# Shaping a nanobody against an ester cyclase

The target is an ester cyclase from a Solirubrobacterales bacterium, possibly one domain of the full protein.

Target sequence: MSSTINSSIDVALRTQLDYYGEGRYDLAEEVVTADYVDHEAPPGTPAGPEGANAVLRWLRGAFNDLSYQVKDAFGDGDRVAIRLITRGTHTGEFMGKPATGRSFEMEAIHLYRIENGRVAEHWAKRDDLALAHQIGLFE

Starting nanobody: DVQLQESGGGLVQAGGSLRLSCAASGSLTGGNLAGWWRQAPGKEREFVARIVLGTYIRLADSVKGRFTISIDSAENTLALQMNRLKPEDTAVYYCFAQERKKYWGQGTQVTVSS

This is the structural model for those sequences.
């Protein structure tokens, strides 16, 4: 039996790797829907491309070399999960701590809902404790 | 570290074909992104094609229907089949892989004459 991988996985991978992974703010309207909701974003984050760019700016403000190594991708209908390793260097303020210059890597799973060729919703589960220890947040 | 070595570039007439190859020292399919970028004189490096997890292919709009990207897992090589070449495809073509870091080959020149 062979099943065709649907285009939702391609949309999620473009969002994860080209948008977030390359810091391509200019892609926001292309990759997310107008009413996009990031369930991981701070309260008060706008919907849609404006909110996506706010999150990306915050991430890149803290870790200017943020990158992703995809380990798994699966989809079913309009839902996509991506397991990946996140890597970066603590080059700006993060969670109240000034830049330490320390590097980190942490595993994460990102879940996307795709609508009309764009991401409509995002969730993530991240090994934030590993990140925190590696950049010394508790020191 | 991953070492990447391109081959297969050269001079070709418009409408012709070329096949680029990239030998890699690390796995090209195990969760890695592998692909091709190109740079024409006086221009920024631009995306051509990529494979993620050895399965998920994306091609730049300018090459869709003309270029094909593939991985030979047994030989651990990345290939770019370029058909119906145009003078605007003239560039140095770079093999790219991303594992822990981003790795680039040294480039191979493709020149398409009218």
């Amino acid at each position: 039996m062979s099943s065709t991988i649907n285009s939702s996985i391609d949309v999620a991978l473009r969002t994860q790797l080209d948008y977030y992974g390359e810091g391509r703010y200019d892609l926001a309207e292309e990759v997310v829907t107008a009413d996009y909701v990031d369930h991981e974003a701070p309260p008060g984050t706008p919907a849609g491309p404006e909110g996506a760019n706010a999150v990306l700016r915050w991430l890149r403000g803290a870790f200017n070399d943020l990158s992703y190594q995809v380990k798994d991708a699966f989809g079913d209908g309009d839902r996509v999960a991506i397991r990946l390793i996140t890597r970066g260097t603590h080059t700006g303020e993060f969670m109240g701590k000034p830049a330490t210059g320390r590097s980190f890597e942490m595993e994460a799973i990102h879940l996307y809902r795709i609508e009309n060729g764009r991401v409509a919703e995002h969730w993530a589960k991240r090994d934030d404790l590993a990140l925190a220890h590696q950049i010394g947040l508790f020191e | 570290d991953v070492q990447l070595q391109e081959s297969g570039g050269g001079l070709v007439q418009a409408g012709g074909s070329l096949r680029l190859s990239c030998a890699a020292s690390g796995s090209l399919t195990g969760g890695n992104l592998a692909g091709w970028w190109r740079q024409a004189p006086g221009k920024e490096r631009e995306f051509v094609a990529r494979i993620v997890l050895g399965t998920y292919i994306r091609l730049a709009d300018s090459v869709k229907g003309r270029f094909t990207i593939s991985i030979d897992s047994a030989e651990n090589t990345l290939a770019l089949q370029m058909n119906r070449l145009k003078p605007e495809d003239t560039a140095v073509y770079y093999c790219f892989a991303q594992e822990r870091k981003k790795y680039w080959g040294q480039g191979t020149q493709v020149t398409v004459s009218s």

The site combines helical target residues (Ile9, Asp10, Leu13, Arg14, Leu17, Asp18, Glu22) with strand residues (Tyr68 through Ala73, and Arg87). Numbering is sequential along each chain rather than following an antibody scheme. All structures and binding outcomes here are computed, not measured.

Every replacement is in the binder. Each variant is built from and compared with the working design, the best so far.

## 1. Gly31 to Asn, Arg50 to Tyr, Lys102 to Ser

Gly31 in CDR1 grazes target Gln69, Val70 and Lys71. Arg50 in CDR2 and Lys102 in CDR3 form salt bridges with target Asp18 and Glu22, respectively. The variant is predicted to bind far more weakly, with no reliable pose. Losing the positive partners of those acids is a plausible cause.

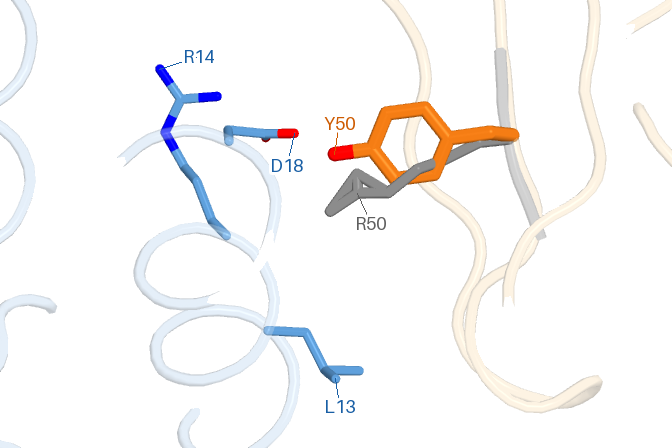
Arg50 to Tyr, overlaid on the earlier pose near target Leu13, Arg14 and Asp18, with the old side chain gray, the new orange and target residues blue. In every panel, a dashed line is a polar contact in that particular model; the discussion ignores those that don't recur across predictions.

## 2. Tyr56 to Phe

Tyr56 in CDR2 rests against target Ile9 and Leu13. Predicted affinity is higher, and this becomes the working design. Phe56 keeps that packing and adds target Ala73, while binder Arg58 gains a salt bridge to target Asp10. A ring without a hydroxyl probably suits this nonpolar patch better.

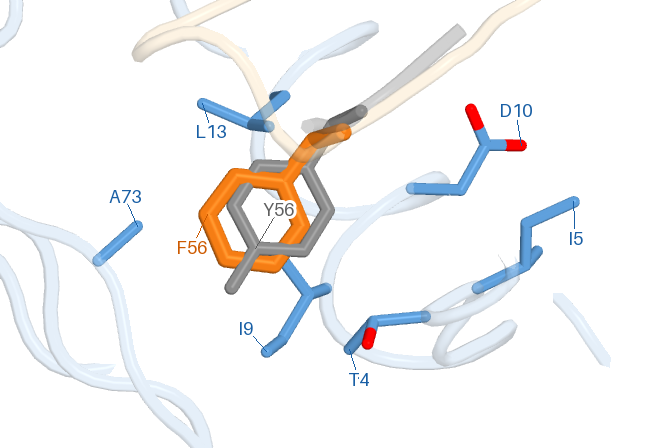
Tyr56 to Phe among target Ile9, Asp10, Leu13 and Ala73.

## 3. Leu33 to Phe, Phe56 to Tyr, Arg58 to Tyr

Leu33 in CDR1 brushes target Leu17, and Phe56 occupies the nonpolar patch. Arg58 in CDR2 pairs with target Asp10 and lies against the like-charged target Arg14. The combination is computed to be strongly unfavorable, and no convincing complex emerges. Undoing the previous gain while removing a salt bridge may explain this, though the bulkier Phe33 could contribute.

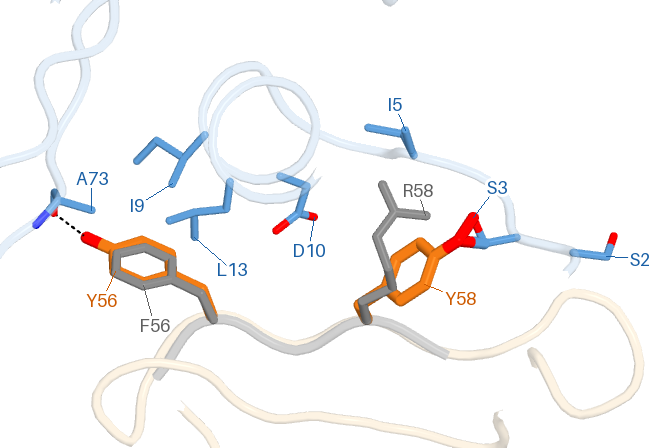
Phe56 to Tyr and Arg58 to Tyr near target Ile9, Asp10, Leu13 and Ala73.

## 4. Thr55 to Lys, Glu99 to Ser

Thr55 in CDR2 lightly touches target Thr4, while Glu99 in CDR3 skims target Gln69 and Arg87. This variant is predicted to bind better, and both replacements are carried forward. Lys55 has no lasting contact here and Ser99 remains peripheral, so contacts do not explain the gain.

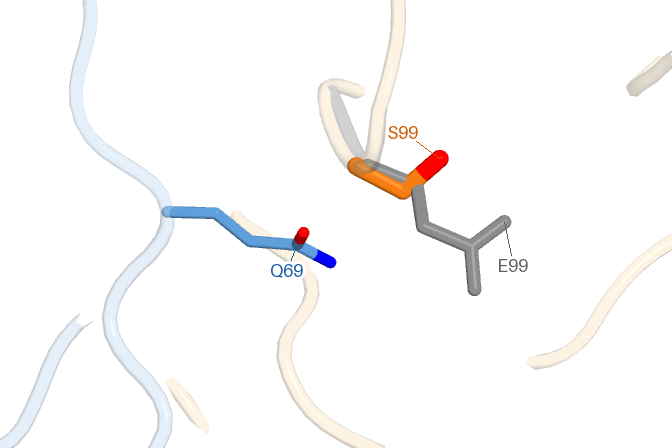
Glu99 to Ser beside target Gln69.

## 5. Val52 to Ser

Val52 in CDR2 packs against target Leu13 and Val70, spanning helix and strand. Predicted affinity is much lower, and the pose becomes uncertain. A small polar serine likely cannot fill this hydrophobic space as valine does.

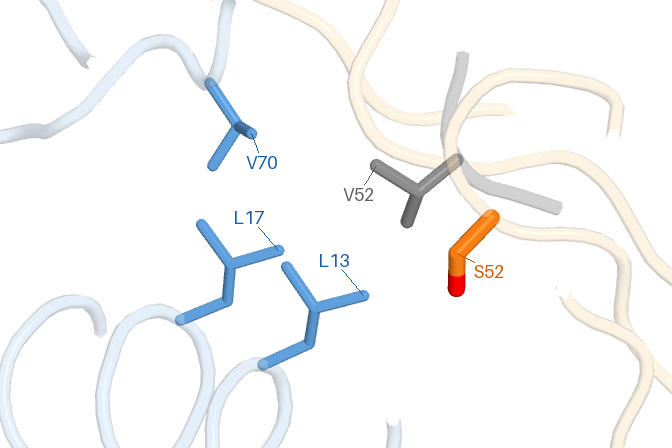
Val52 to Ser among target Leu13, Leu17 and Val70.

## 6. Arg50 to His, Leu53 to Phe

Arg50 pairs with target Asp18, and Leu53 in CDR2 lies along target Val70, Lys71 and Asp72. The pair is predicted to bind far worse, without a dependable pose. Histidine is shorter than arginine and mostly neutral, and phenylalanine may crowd the strand; either could be responsible.

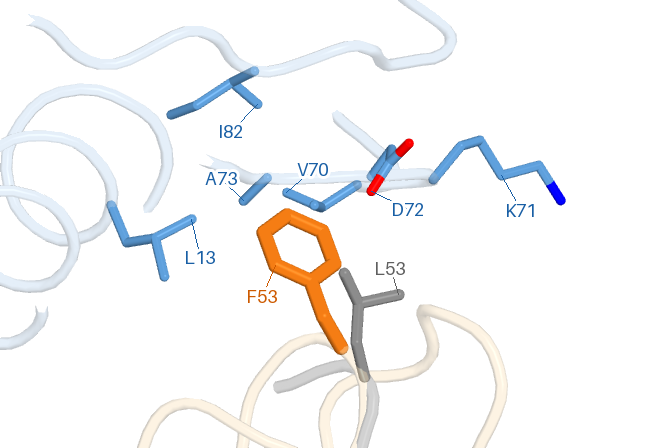
Leu53 to Phe, overlaid on the earlier pose near target Val70, Lys71, Asp72 and Ala73.

## 7. Phe56 to Tyr, Arg58 to Ser, Arg100 to Glu

Phe56 covers the nonpolar patch and Arg58 pairs with target Asp10. Arg100 in CDR3 forms a salt bridge with target Glu105 but presses against the positive target Arg87. The variant is predicted to bind more weakly.

Tyr56 hydrogen-bonds to the backbone of target Ala73 but loses Leu13, Ser58 makes no stable contact, and Glu100 only packs against target Arg87. Hydrogen bonds from binder Asn32 and Gln98 to the strand appear, but seemingly cannot offset the lost packing and salt bridges.

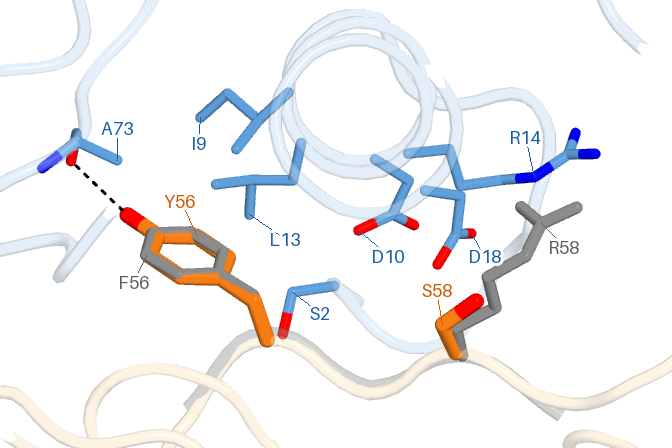
Phe56 to Tyr and Arg58 to Ser near target Ile9, Asp10, Leu13, Arg14 and Ala73.

## 8. Leu28 to Ile, Arg100 to Asp, Lys101 to Arg

Leu28 in CDR1 and Lys101 in CDR3 have no regular target partners; Arg100 contacts target Arg87 and Glu105. Predicted affinity is essentially unchanged, so the working design stays. Ile28 and Arg101 remain unengaged, and Asp100 only grazes target Gln69 and Arg87. Relief from repulsion may balance the lost salt bridge.

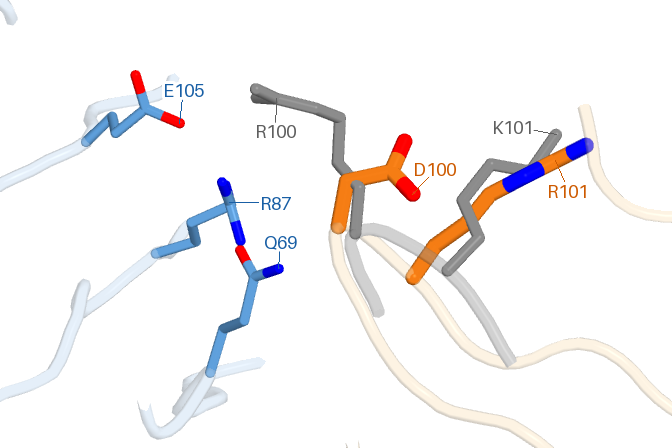
Arg100 to Asp and Lys101 to Arg near target Gln69, Arg87 and Glu105.

## 9. Gly31 to Ser, Arg58 to Tyr

In the working design, the Gly31 backbone hydrogen-bonds to target Gln69, and Arg58 pairs with target Asp10. These replacements are computed to be unfavorable. Ser31 loses its hold, although binder Asn32 gains hydrogen bonds to target Gln69 and Val70. Tyr58 packs against and hydrogen-bonds to target Arg14, which may be a poor exchange for the salt bridge.

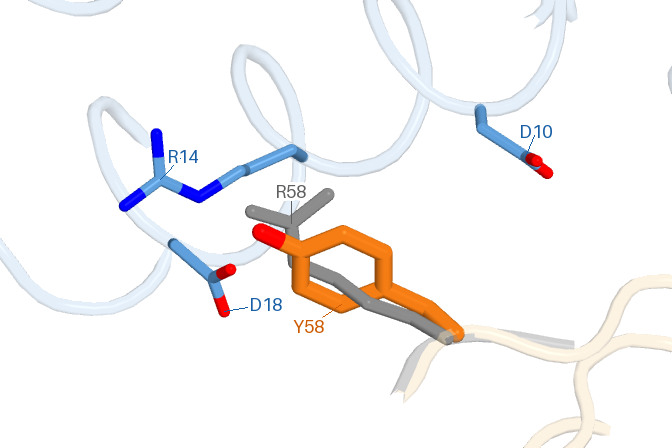
Arg58 to Tyr near target Asp10, Arg14 and Asp18.

## 10. Leu53 to Phe, Arg100 to Thr

Leu53 lies along the target strand, and Arg100 contacts target Arg87 and Glu105. Binding is predicted to be much weaker, with no well-defined pose. Since variant 8 tolerates losing Arg100, the bulk of Phe53 is the likelier cause.

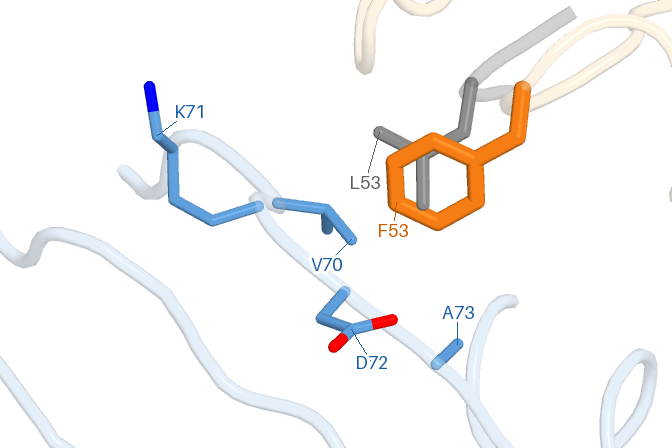
Leu53 to Phe beside target Val70, Lys71, Asp72 and Ala73.

## 11. Ala34 to Val, Leu53 to Val, Arg100 to Asp

Ala34, at the end of CDR1, has no steady target partner. Leu53 touches target Val70 through Asp72, and Arg100 contacts target Arg87 and Glu105. The variant is predicted to bind more tightly and becomes the working design.

Val53 keeps target Val70 and Lys71, Val34 stays unengaged, and Asp100 is peripheral. A compact side chain may fit the strand better, but no single replacement can be credited.

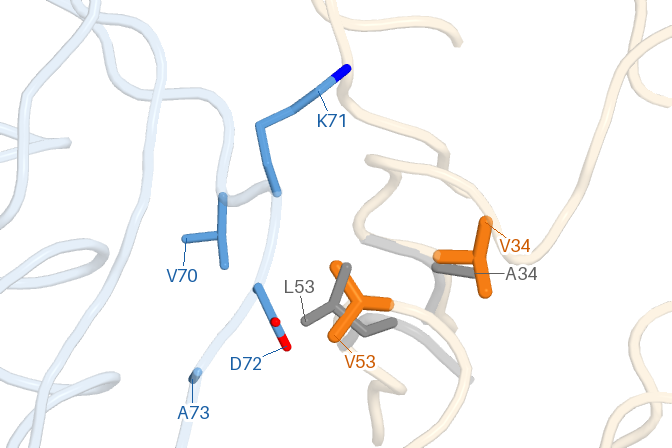
Leu53 to Val and Ala34 to Val, with target Val70, Lys71, Asp72 and Ala73.

## 12. Gly31 to Leu, Arg50 to Pro, Asp100 to Gly

Gly31 hydrogen-bonds to target Gln69, Arg50 pairs with target Asp18, and Asp100 brushes target Gln69 and Arg87. Predicted affinity is far lower, and the binder has no settled placement. Proline removes the charge and may distort the backbone, while leucine may not fit where glycine sits.

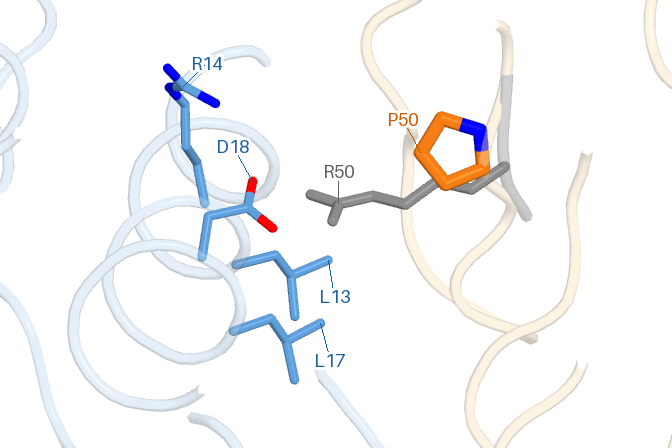
Arg50 to Pro, overlaid on the earlier pose near target Leu13, Arg14, Leu17 and Asp18.

## 13. Val52 to Ile, Ile57 to Thr, Asp100 to Ser

Val52 now packs against target Leu13, Leu17 and Val70. Ile57 in CDR2 grazes target Asp10, and Asp100 is peripheral. Together the replacements are computed to be highly unfavorable.

Ile52 keeps the same partners, and Thr57 and Ser100 make only glancing contacts, but binder Gly31 loses its bond to target Gln69. The larger isoleucine might shift the binder, though contacts alone hardly explain so large a loss.

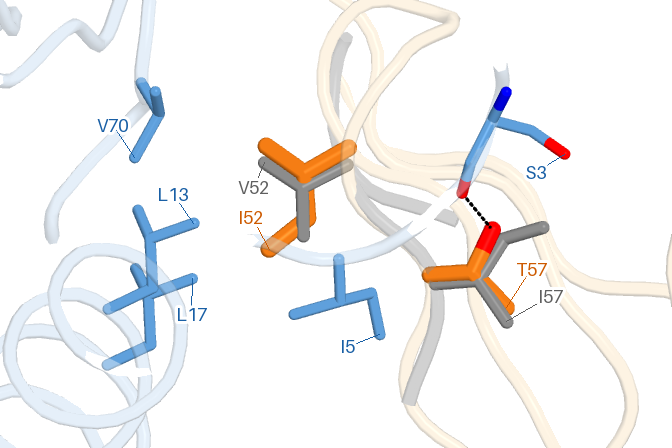
Val52 to Ile and Ile57 to Thr near target Ile5, Leu13, Leu17 and Val70.

## 14. Phe56 to Leu

Phe56 packs against target Ile9, Leu13 and Ala73. The variant is predicted to bind much worse. Leu56 trades target Ala73 for Ile5, and although binder Arg58 adds packing on target Asp10, the Gly31 hydrogen bond disappears. Hydrophobicity alone seems insufficient; the broad, flat ring probably matters.

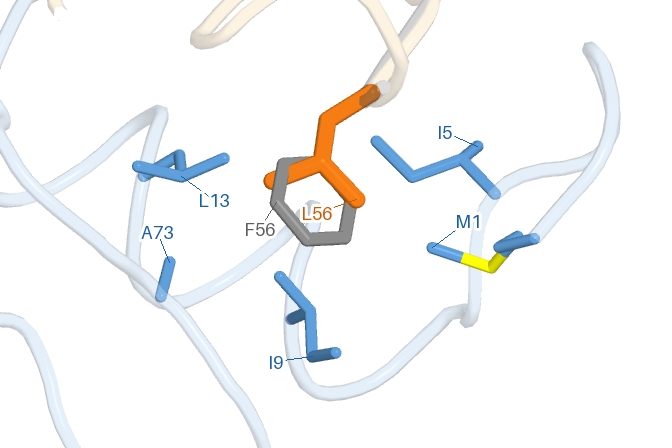
Phe56 to Leu among target Ile5, Ile9, Leu13 and Ala73.

## 15. Gly31 to Arg, Arg50 to Tyr

Gly31 bonds through its backbone to target Gln69, and Arg50 pairs with target Asp18. Predicted affinity is drastically lower, with no trustworthy pose. Tyrosine cannot supply the salt bridge, and arginine at 31 may crowd the strand.

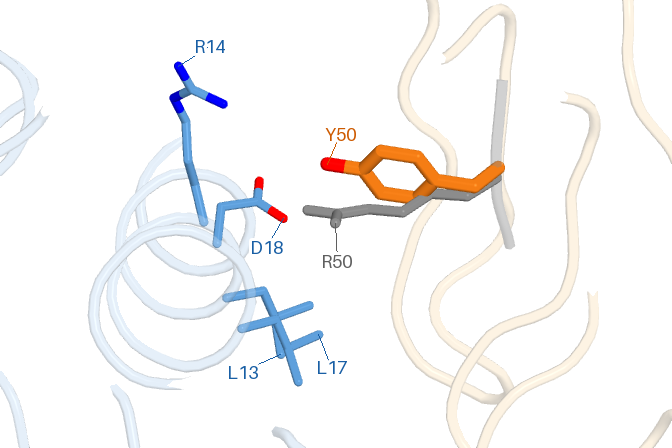
Arg50 to Tyr, overlaid on the earlier pose near target Leu13, Arg14, Leu17 and Asp18.

## The resulting design

Variant 11 is the best overall, carrying Ala34 to Val, Leu53 to Val, Thr55 to Lys, Tyr56 to Phe, Glu99 to Ser and Arg100 to Asp. It is predicted to bind far more tightly than the start, with a confidently modelled interface in which Lys55 now forms a salt bridge with target Asp72.

Final sequence: DVQLQESGGGLVQAGGSLRLSCAASGSLTGGNLVGWWRQAPGKEREFVARIVVGKFIRLADSVKGRFTISIDSAENTLALQMNRLKPEDTAVYYCFAQSDKKYWGQGTQVTVSS

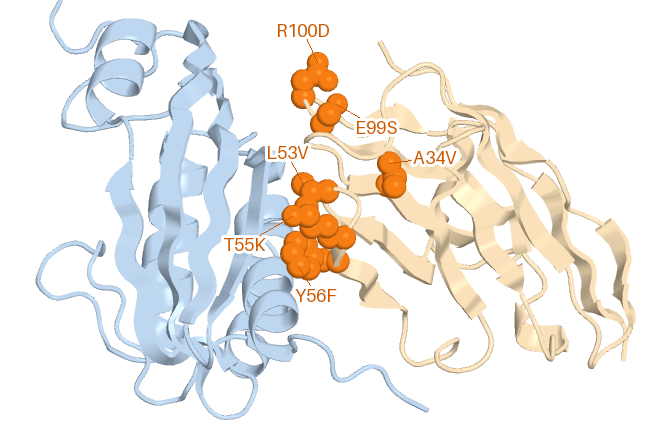
The final complex, with the target pale blue, the binder pale orange and side chains that differ from the start as orange spheres.

## What this target wants

The predictions favor a nonpolar core supplied by CDR2: Val52 against target Leu13, Leu17 and Val70, a compact Val53 on the strand, and Phe56 over target Ile9, Leu13 and Ala73. Around it, positive binder residues meet target acids: Arg50 with Asp18, Lys55 with Asp72, Arg58 with Asp10 and Lys102 with Glu22. Binder Gly31 adds a backbone hydrogen bond to target Gln69, while position 100 need not be positive.

Single replacements argue against serine at binder position 52 and leucine or tyrosine at 56. The predictions also disfavor phenylalanine at 53, isoleucine at 52, and giving up Gly31, Arg50, Arg58 or Lys102, although that evidence comes only from combined replacements.